Student: A lone phenylalanine, the only aromatic residue at the site, sits in a loop of our target, a fibronectin type III domain-containing protein from an unclassified Streptomyces.

The target sequence is: PPNTAPTRLVVTSARSEVTVTWTPPDTGAPVTHHELHLDGRFTTTIIWGTAPPPGRATYTFPVQDPPGTRYTVTLRARLPDGTWGDFSAPRTVVVR

The starting nanobody is: EVQLVESGGGLVQAGGSLRLSCVASGIILGDDLLAWYRQPPGNERDWVATIDGSFTLYADSVKGRFTVSRDNAKNTLYLQMNSLEPEDTATYYCWDDDNVIWGQGTLVTVSS

Predicted complex (target, then binder):
């Protein structure tokens, strides 16, 4: 079946922020919405309206937990039919 | 033609073991980030395990029971599944994150 998972996640942290960079799946249309999950739990929806960035996407968010806290980060994309695709393979980050 | 082909699925009783294989052709798996996912009947596909170089990571539901490994000489990814439970019933897919390719799936049925 066609791929619906975001790929090539890179997750970094500095100054109590986490930055996620990824390749959205090729759904045949620009992907305007991704869900961000931390430790398997929904955290937020990342939205780029009608003009998502071409190629790799990036999103930075602050965290309240102290340096040393570990998160497992996953994403999924909203598909053109309004449903959600597969979750990305998870990546682990330590807050700095 | 580039493809990933899973095998080793089947019917097994609870408490049993299976070893799944995923053989790549048309690409070299090498140091790619590779993963196993599974799709229980009527449900979404869920991540199971990842191998990235020497690093491995497992979903909580399989930790301690499943082991992911690779054999680069055979261009093959493995999933050793021990202490199987009925909740492990699913179609299992291998995934190459670097090449963005899925296998066709192999069905595992765990009966009580």

How do the two meet?

Tutor: All structures and binding effects here are computed predictions, not measurements. Numbering runs sequentially along each chain, without an antibody scheme. That phenylalanine is target F87, whose backbone, along with that of A89, hydrogen-bonds to binder framework Y37. Binder E44 and R45 form salt bridges with target R76 and D86, while W47 rests against target P90. CDR3 covers target N3, T7 and R8.

Student: Each step modifies the working design, the best one so far. What does D to W at position 97 do?

Tutor: Computed binding goes down sharply. D97, in CDR3, lies against target T7 and hydrogen-bonds to the backbone of R8. With tryptophan, the nanobody has no reliable placement. A bulky ring probably cannot reproduce the small carboxylate's bond.

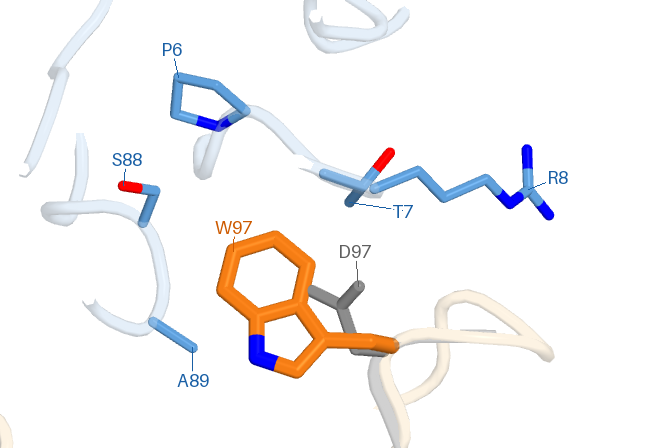
D to W at position 97, overlaid on the earlier pose near target T7 and R8, with the old side chain gray, the new one orange and target residues blue. These views use one predicted model apiece and draw its polar contacts as dashes; the description keeps to bonds found in a majority of the models.

Student: And W to N at position 95?

Tutor: Predicted affinity is much lower. W95, also in CDR3, spreads its rings over target N3 and T7, and the asparagine variant has no dependable pose. The small amide presumably leaves too much of that surface uncovered.

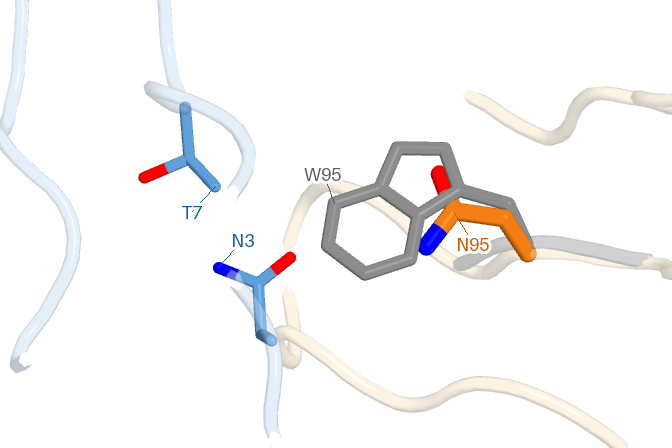
W to N at position 95, overlaid on the earlier pose beside target N3 and T7.

Student: What about D to S at position 97?

Tutor: The predicted effect is strongly negative, and the binding mode becomes uncertain. Serine is small, so bulk cannot be the whole problem here. Aspartate's charge and reach toward the target's R8 backbone seem to matter.

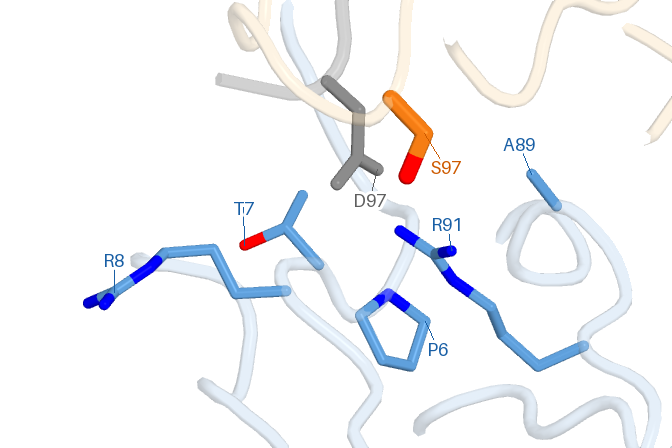
D to S at position 97, near target P6, T7 and R8.

Student: How does W to Y at position 95 fare?

Tutor: Predicted affinity falls, though less than with asparagine. The nanobody shifts, and Y95 touches target P1 instead of N3 and T7. Binder Y37 also meets P1, while D52 and F55 gain contact with target R91 and T92. However, Y37 loses both hydrogen bonds, and binder R45 no longer nestles against target D86. One ring apparently replaces tryptophan's two only in part.

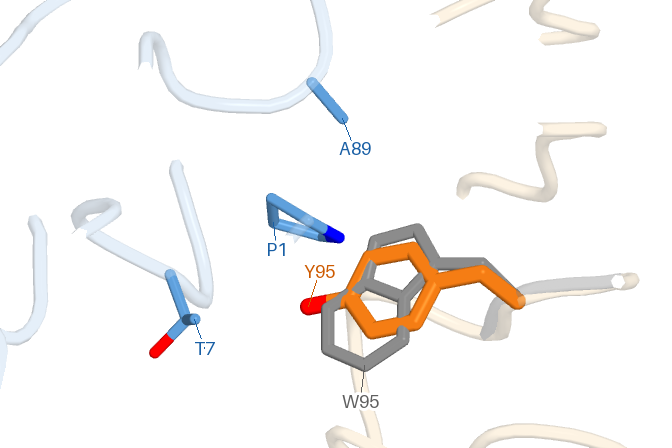
W to Y at position 95, with the old binder overlaid on the new pose near target P1, T7 and A89.

Student: Suppose the replacement is D to Y at position 97.

Tutor: That variant is far inferior by the score, and its placement is unresolved. Tyrosine can hydrogen-bond, but its hydroxyl sits beyond a large ring, probably ill placed for the target backbone that aspartate reaches.

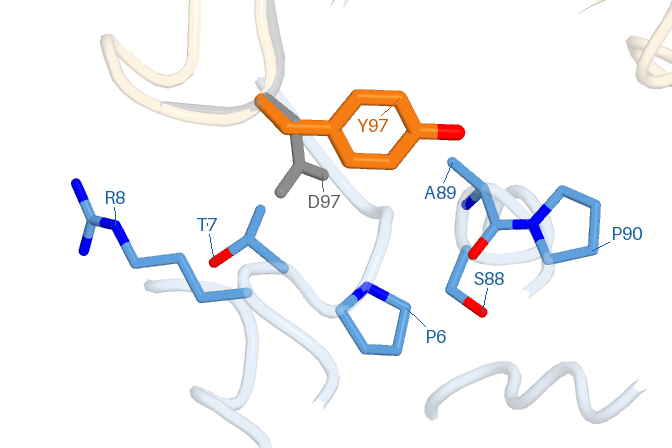
D to Y at position 97, overlaid on the earlier pose near target T7, R8 and S88.

Student: What happens with L to I at position 33?

Tutor: Computed binding goes down a long way. L33, in CDR1, leans on target R91, whereas isoleucine yields no trustworthy complex. Branching closer to the backbone might fit poorly, but the contacts do not explain so large a loss.

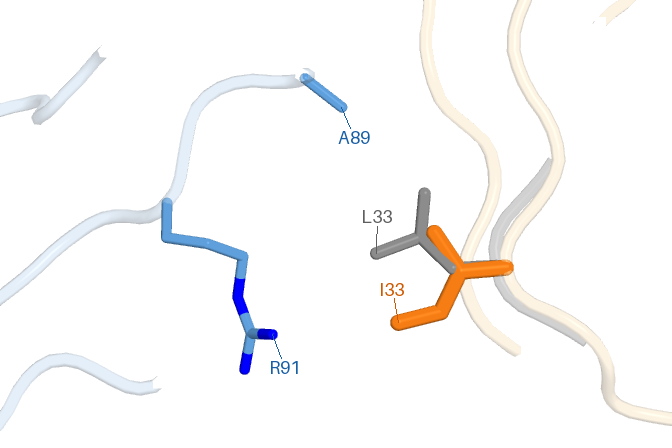
L to I at position 33, beside target A89 and R91.

Student: And V to Q at position 100?

Tutor: Predicted affinity falls steeply, with no clear pose. V100, in CDR3, joins W95 against target N3 and T7. A compact nonpolar group likely fills that space better than a long, flexible amide.

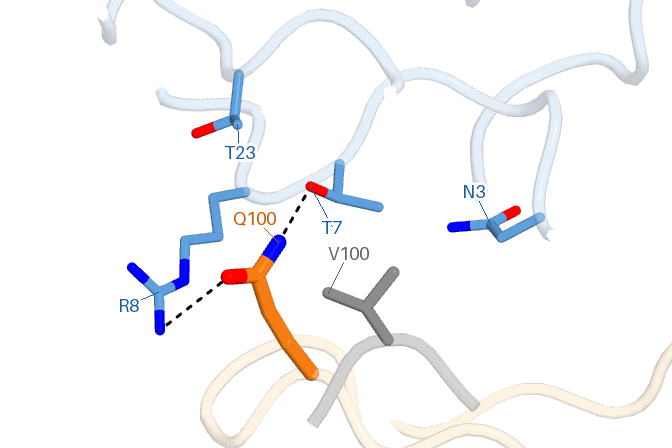
V to Q at position 100, near target N3, T7 and R8.

Student: What comes of D to R at position 98?

Tutor: The predicted effect is negative and large. D98, in CDR3, hydrogen-bonds to target R8 through its own backbone. Arginine retains those backbone atoms, yet the variant has no credible placement. Putting a positive charge near R8 may cause repulsion.

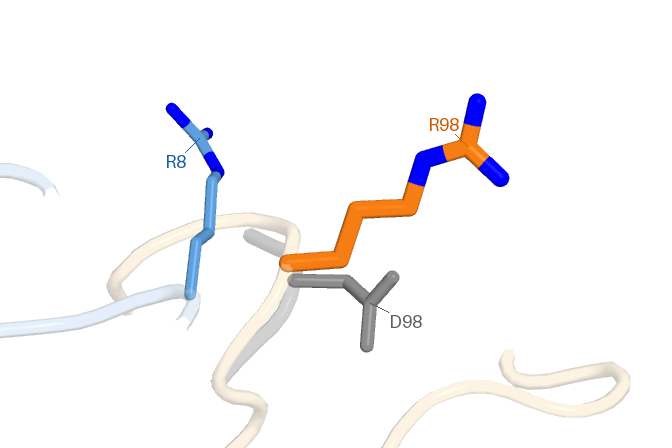
D to R at position 98, beside target R8.

Student: What about D to E at position 52?

Tutor: Predicted affinity rises. D52, in CDR2, only grazes target R91, while E52 forms a salt bridge with it. The extra methylene evidently brings the same negative charge within reach. This replacement enters the working design.

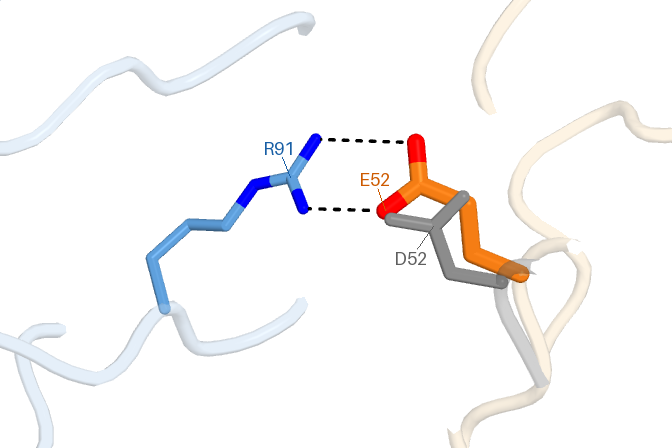
D to E at position 52, beside target R91.

Student: With E52 in place, what does L to F at position 57 do?

Tutor: Computed binding goes down heavily. L57, in CDR2, rests on target P90, and phenylalanine leaves the pose in doubt. Aromatic rings often suit proline, but this spot may lack room for a rigid, flat group.

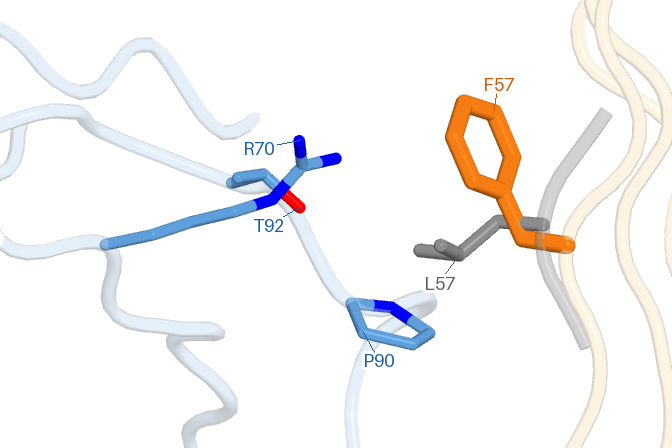
L to F at position 57, near target R70, P90 and T92.

Student: And L to H at the same position?

Tutor: Predicted affinity is far lower. H57 gives up the contact with target P90 and forms no lasting substitute, although binder W102 now touches target P1. The two rings together suggest that leucine's aliphatic shape fits this surface better.

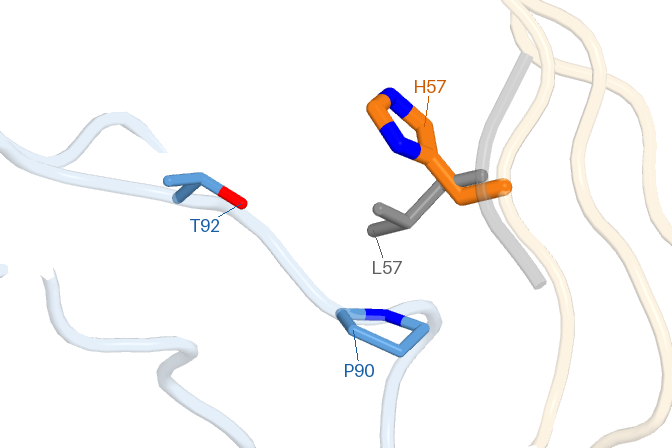
L to H at position 57, near target P90 and T92.

Student: How about D to V at position 97?

Tutor: The predicted effect is strongly negative, with no convincing pose. Valine is close to aspartate in size, but its side chain cannot hydrogen-bond to the target's R8 backbone. Large, small, polar and nonpolar replacements all fare badly, which points to a need for the carboxylate.

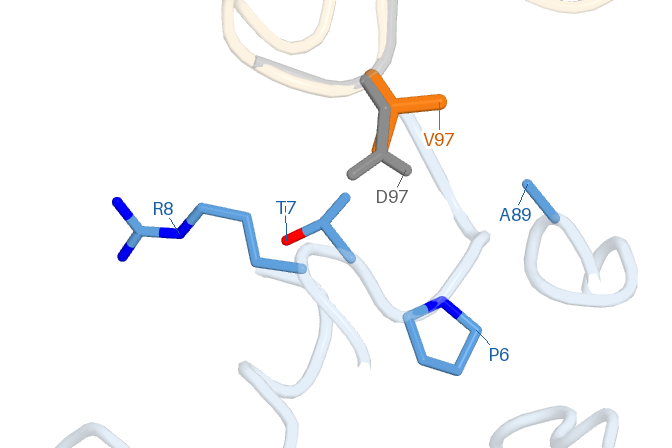
D to V at position 97, overlaid on the earlier pose near target P6, T7 and R8.

Student: What does L to E at position 33 give?

Tutor: A design far inferior by the score. In the working design, L33 now only brushes target A89 and R91, and the glutamate variant cannot be placed reliably. Binder E52 already pairs with R91, so a second acid might crowd the area with negative charge.

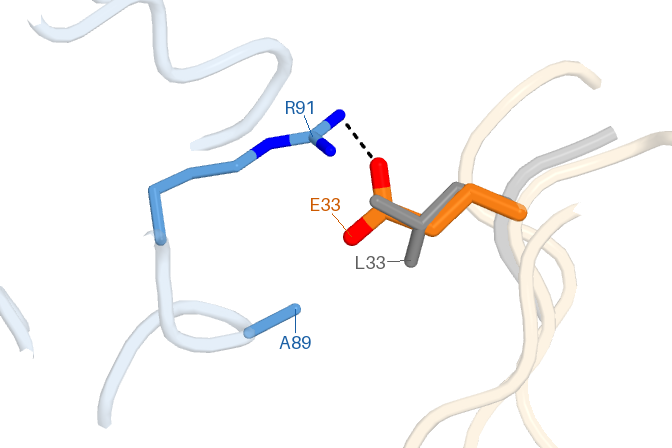
L to E at position 33, beside target A89 and R91.

Student: And E to S at position 52?

Tutor: Predicted affinity falls greatly, and the pose becomes uncertain. Short, neutral serine cannot keep the salt bridge to target R91. Taken with the aspartate result, this suggests that both charge and length count.

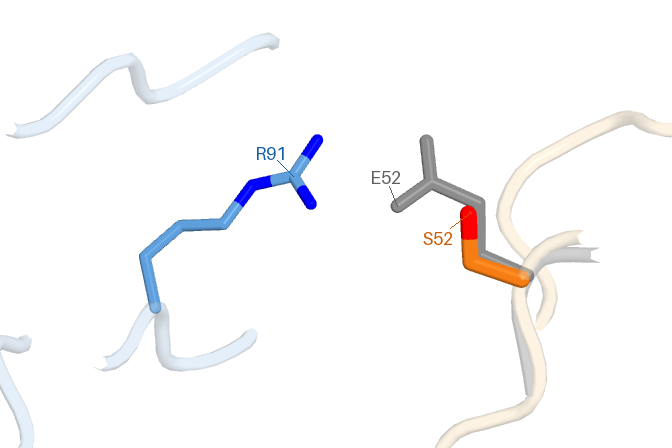
E to S at position 52, overlaid on the earlier pose beside target R91.

Student: What happens with T to P at position 50?

Tutor: Computed binding goes up. T50, in CDR2, makes only glancing contact with target A89 and P90, whereas P50 sits snugly against P90. Binder Y37 also gains a hydrogen bond to the target's S88 backbone, and binder D46 meets F87. The nonpolar ring may seat this face more closely. The working design now carries P50 and E52.

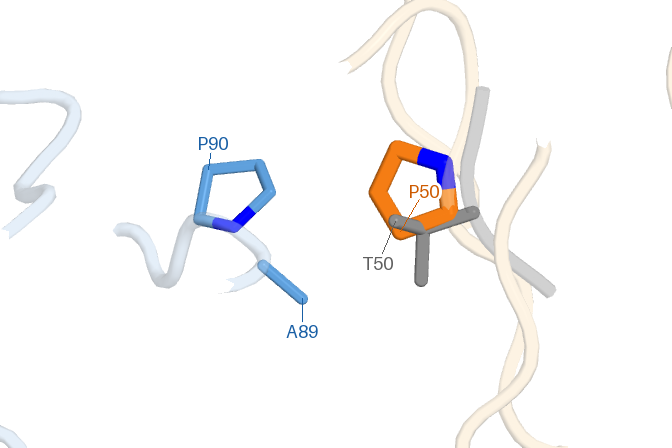
T to P at position 50, beside target A89 and P90.

Student: From there, what about L to S at position 33?

Tutor: Predicted affinity is lower. Leucine lightly touches target A89 and R91, while serine keeps just a faint contact with R91. Binder L57 also loses a contact it has with target T92. Leucine's bulk may help support the surrounding fit.

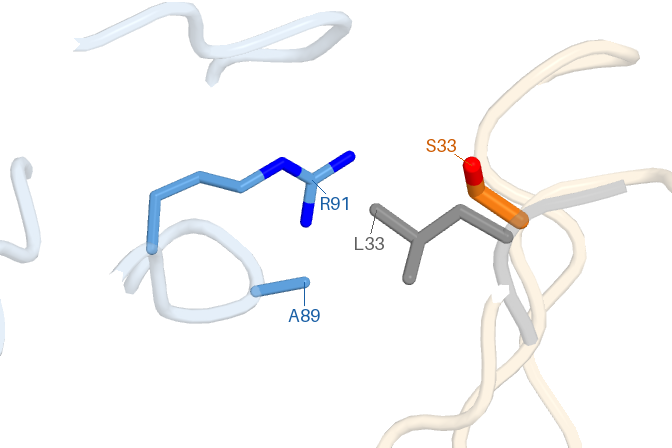
L to S at position 33, near target A89 and R91.

Student: And L to Y at position 33?

Tutor: Computed binding is essentially unchanged. Tyrosine turns those light touches into firm contacts with target A89 and R91, and hydrogen-bonds to the P90 backbone. Why this brings no gain is unclear from the contacts. The working design keeps L33.

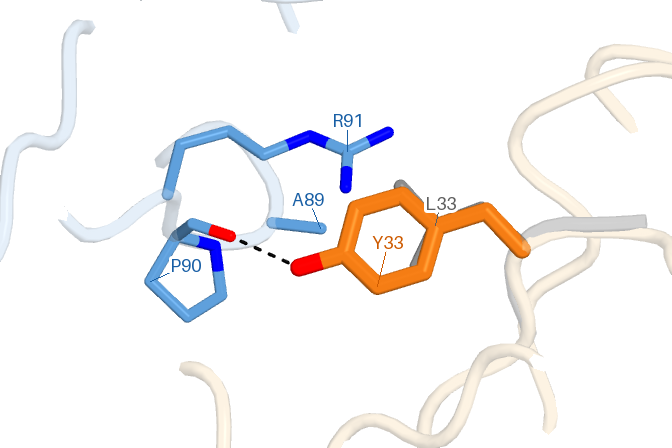
L to Y at position 33, beside target A89, P90 and R91.

Student: Which design comes out best overall?

Tutor: The one with D to E at position 52 and T to P at position 50. Its predicted affinity is much higher than that of the starting design, and its interface is modelled with confidence.

Its sequence is: EVQLVESGGGLVQAGGSLRLSCVASGIILGDDLLAWYRQPPGNERDWVAPIEGSFTLYADSVKGRFTVSRDNAKNTLYLQMNSLEPEDTATYYCWDDDNVIWGQGTLVTVSS

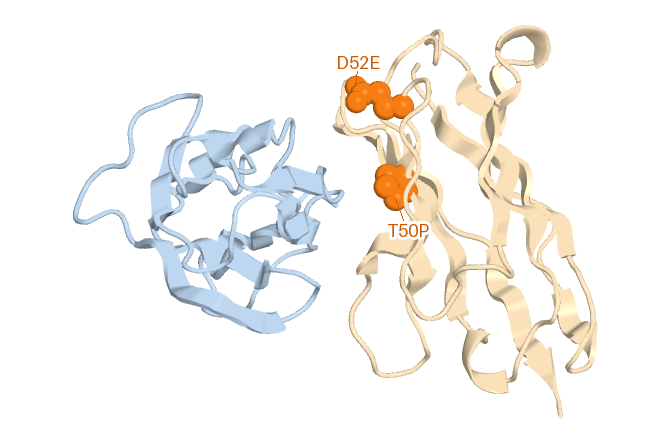
The final complex, with the target pale blue, the binder pale orange and the side chains that differ from the start as orange spheres.

Student: So what does this target want from a binder?

Tutor: The predictions favor acids placed at its arginines: binder E52 long enough to reach R91, D97 at the backbone of R8, and D98 alongside. They favor nonpolar cover, with binder W95 and V100 over target N3 and T7, and W47, P50 and L57 around target P90. Framework Y37 bonds to the target backbone from F87 to A89, W102 bonds to N3, and E44 and R45 pair with R76 and D86, although no step tests replacements at those positions.

On the binder, position 33 accepts leucine or tyrosine, but fares worse with isoleucine, serine or glutamate. The predictions also argue against replacing D97, shrinking W95 or removing the charge at 52, and against arginine at 98, glutamine at 100 or an aromatic ring at 57.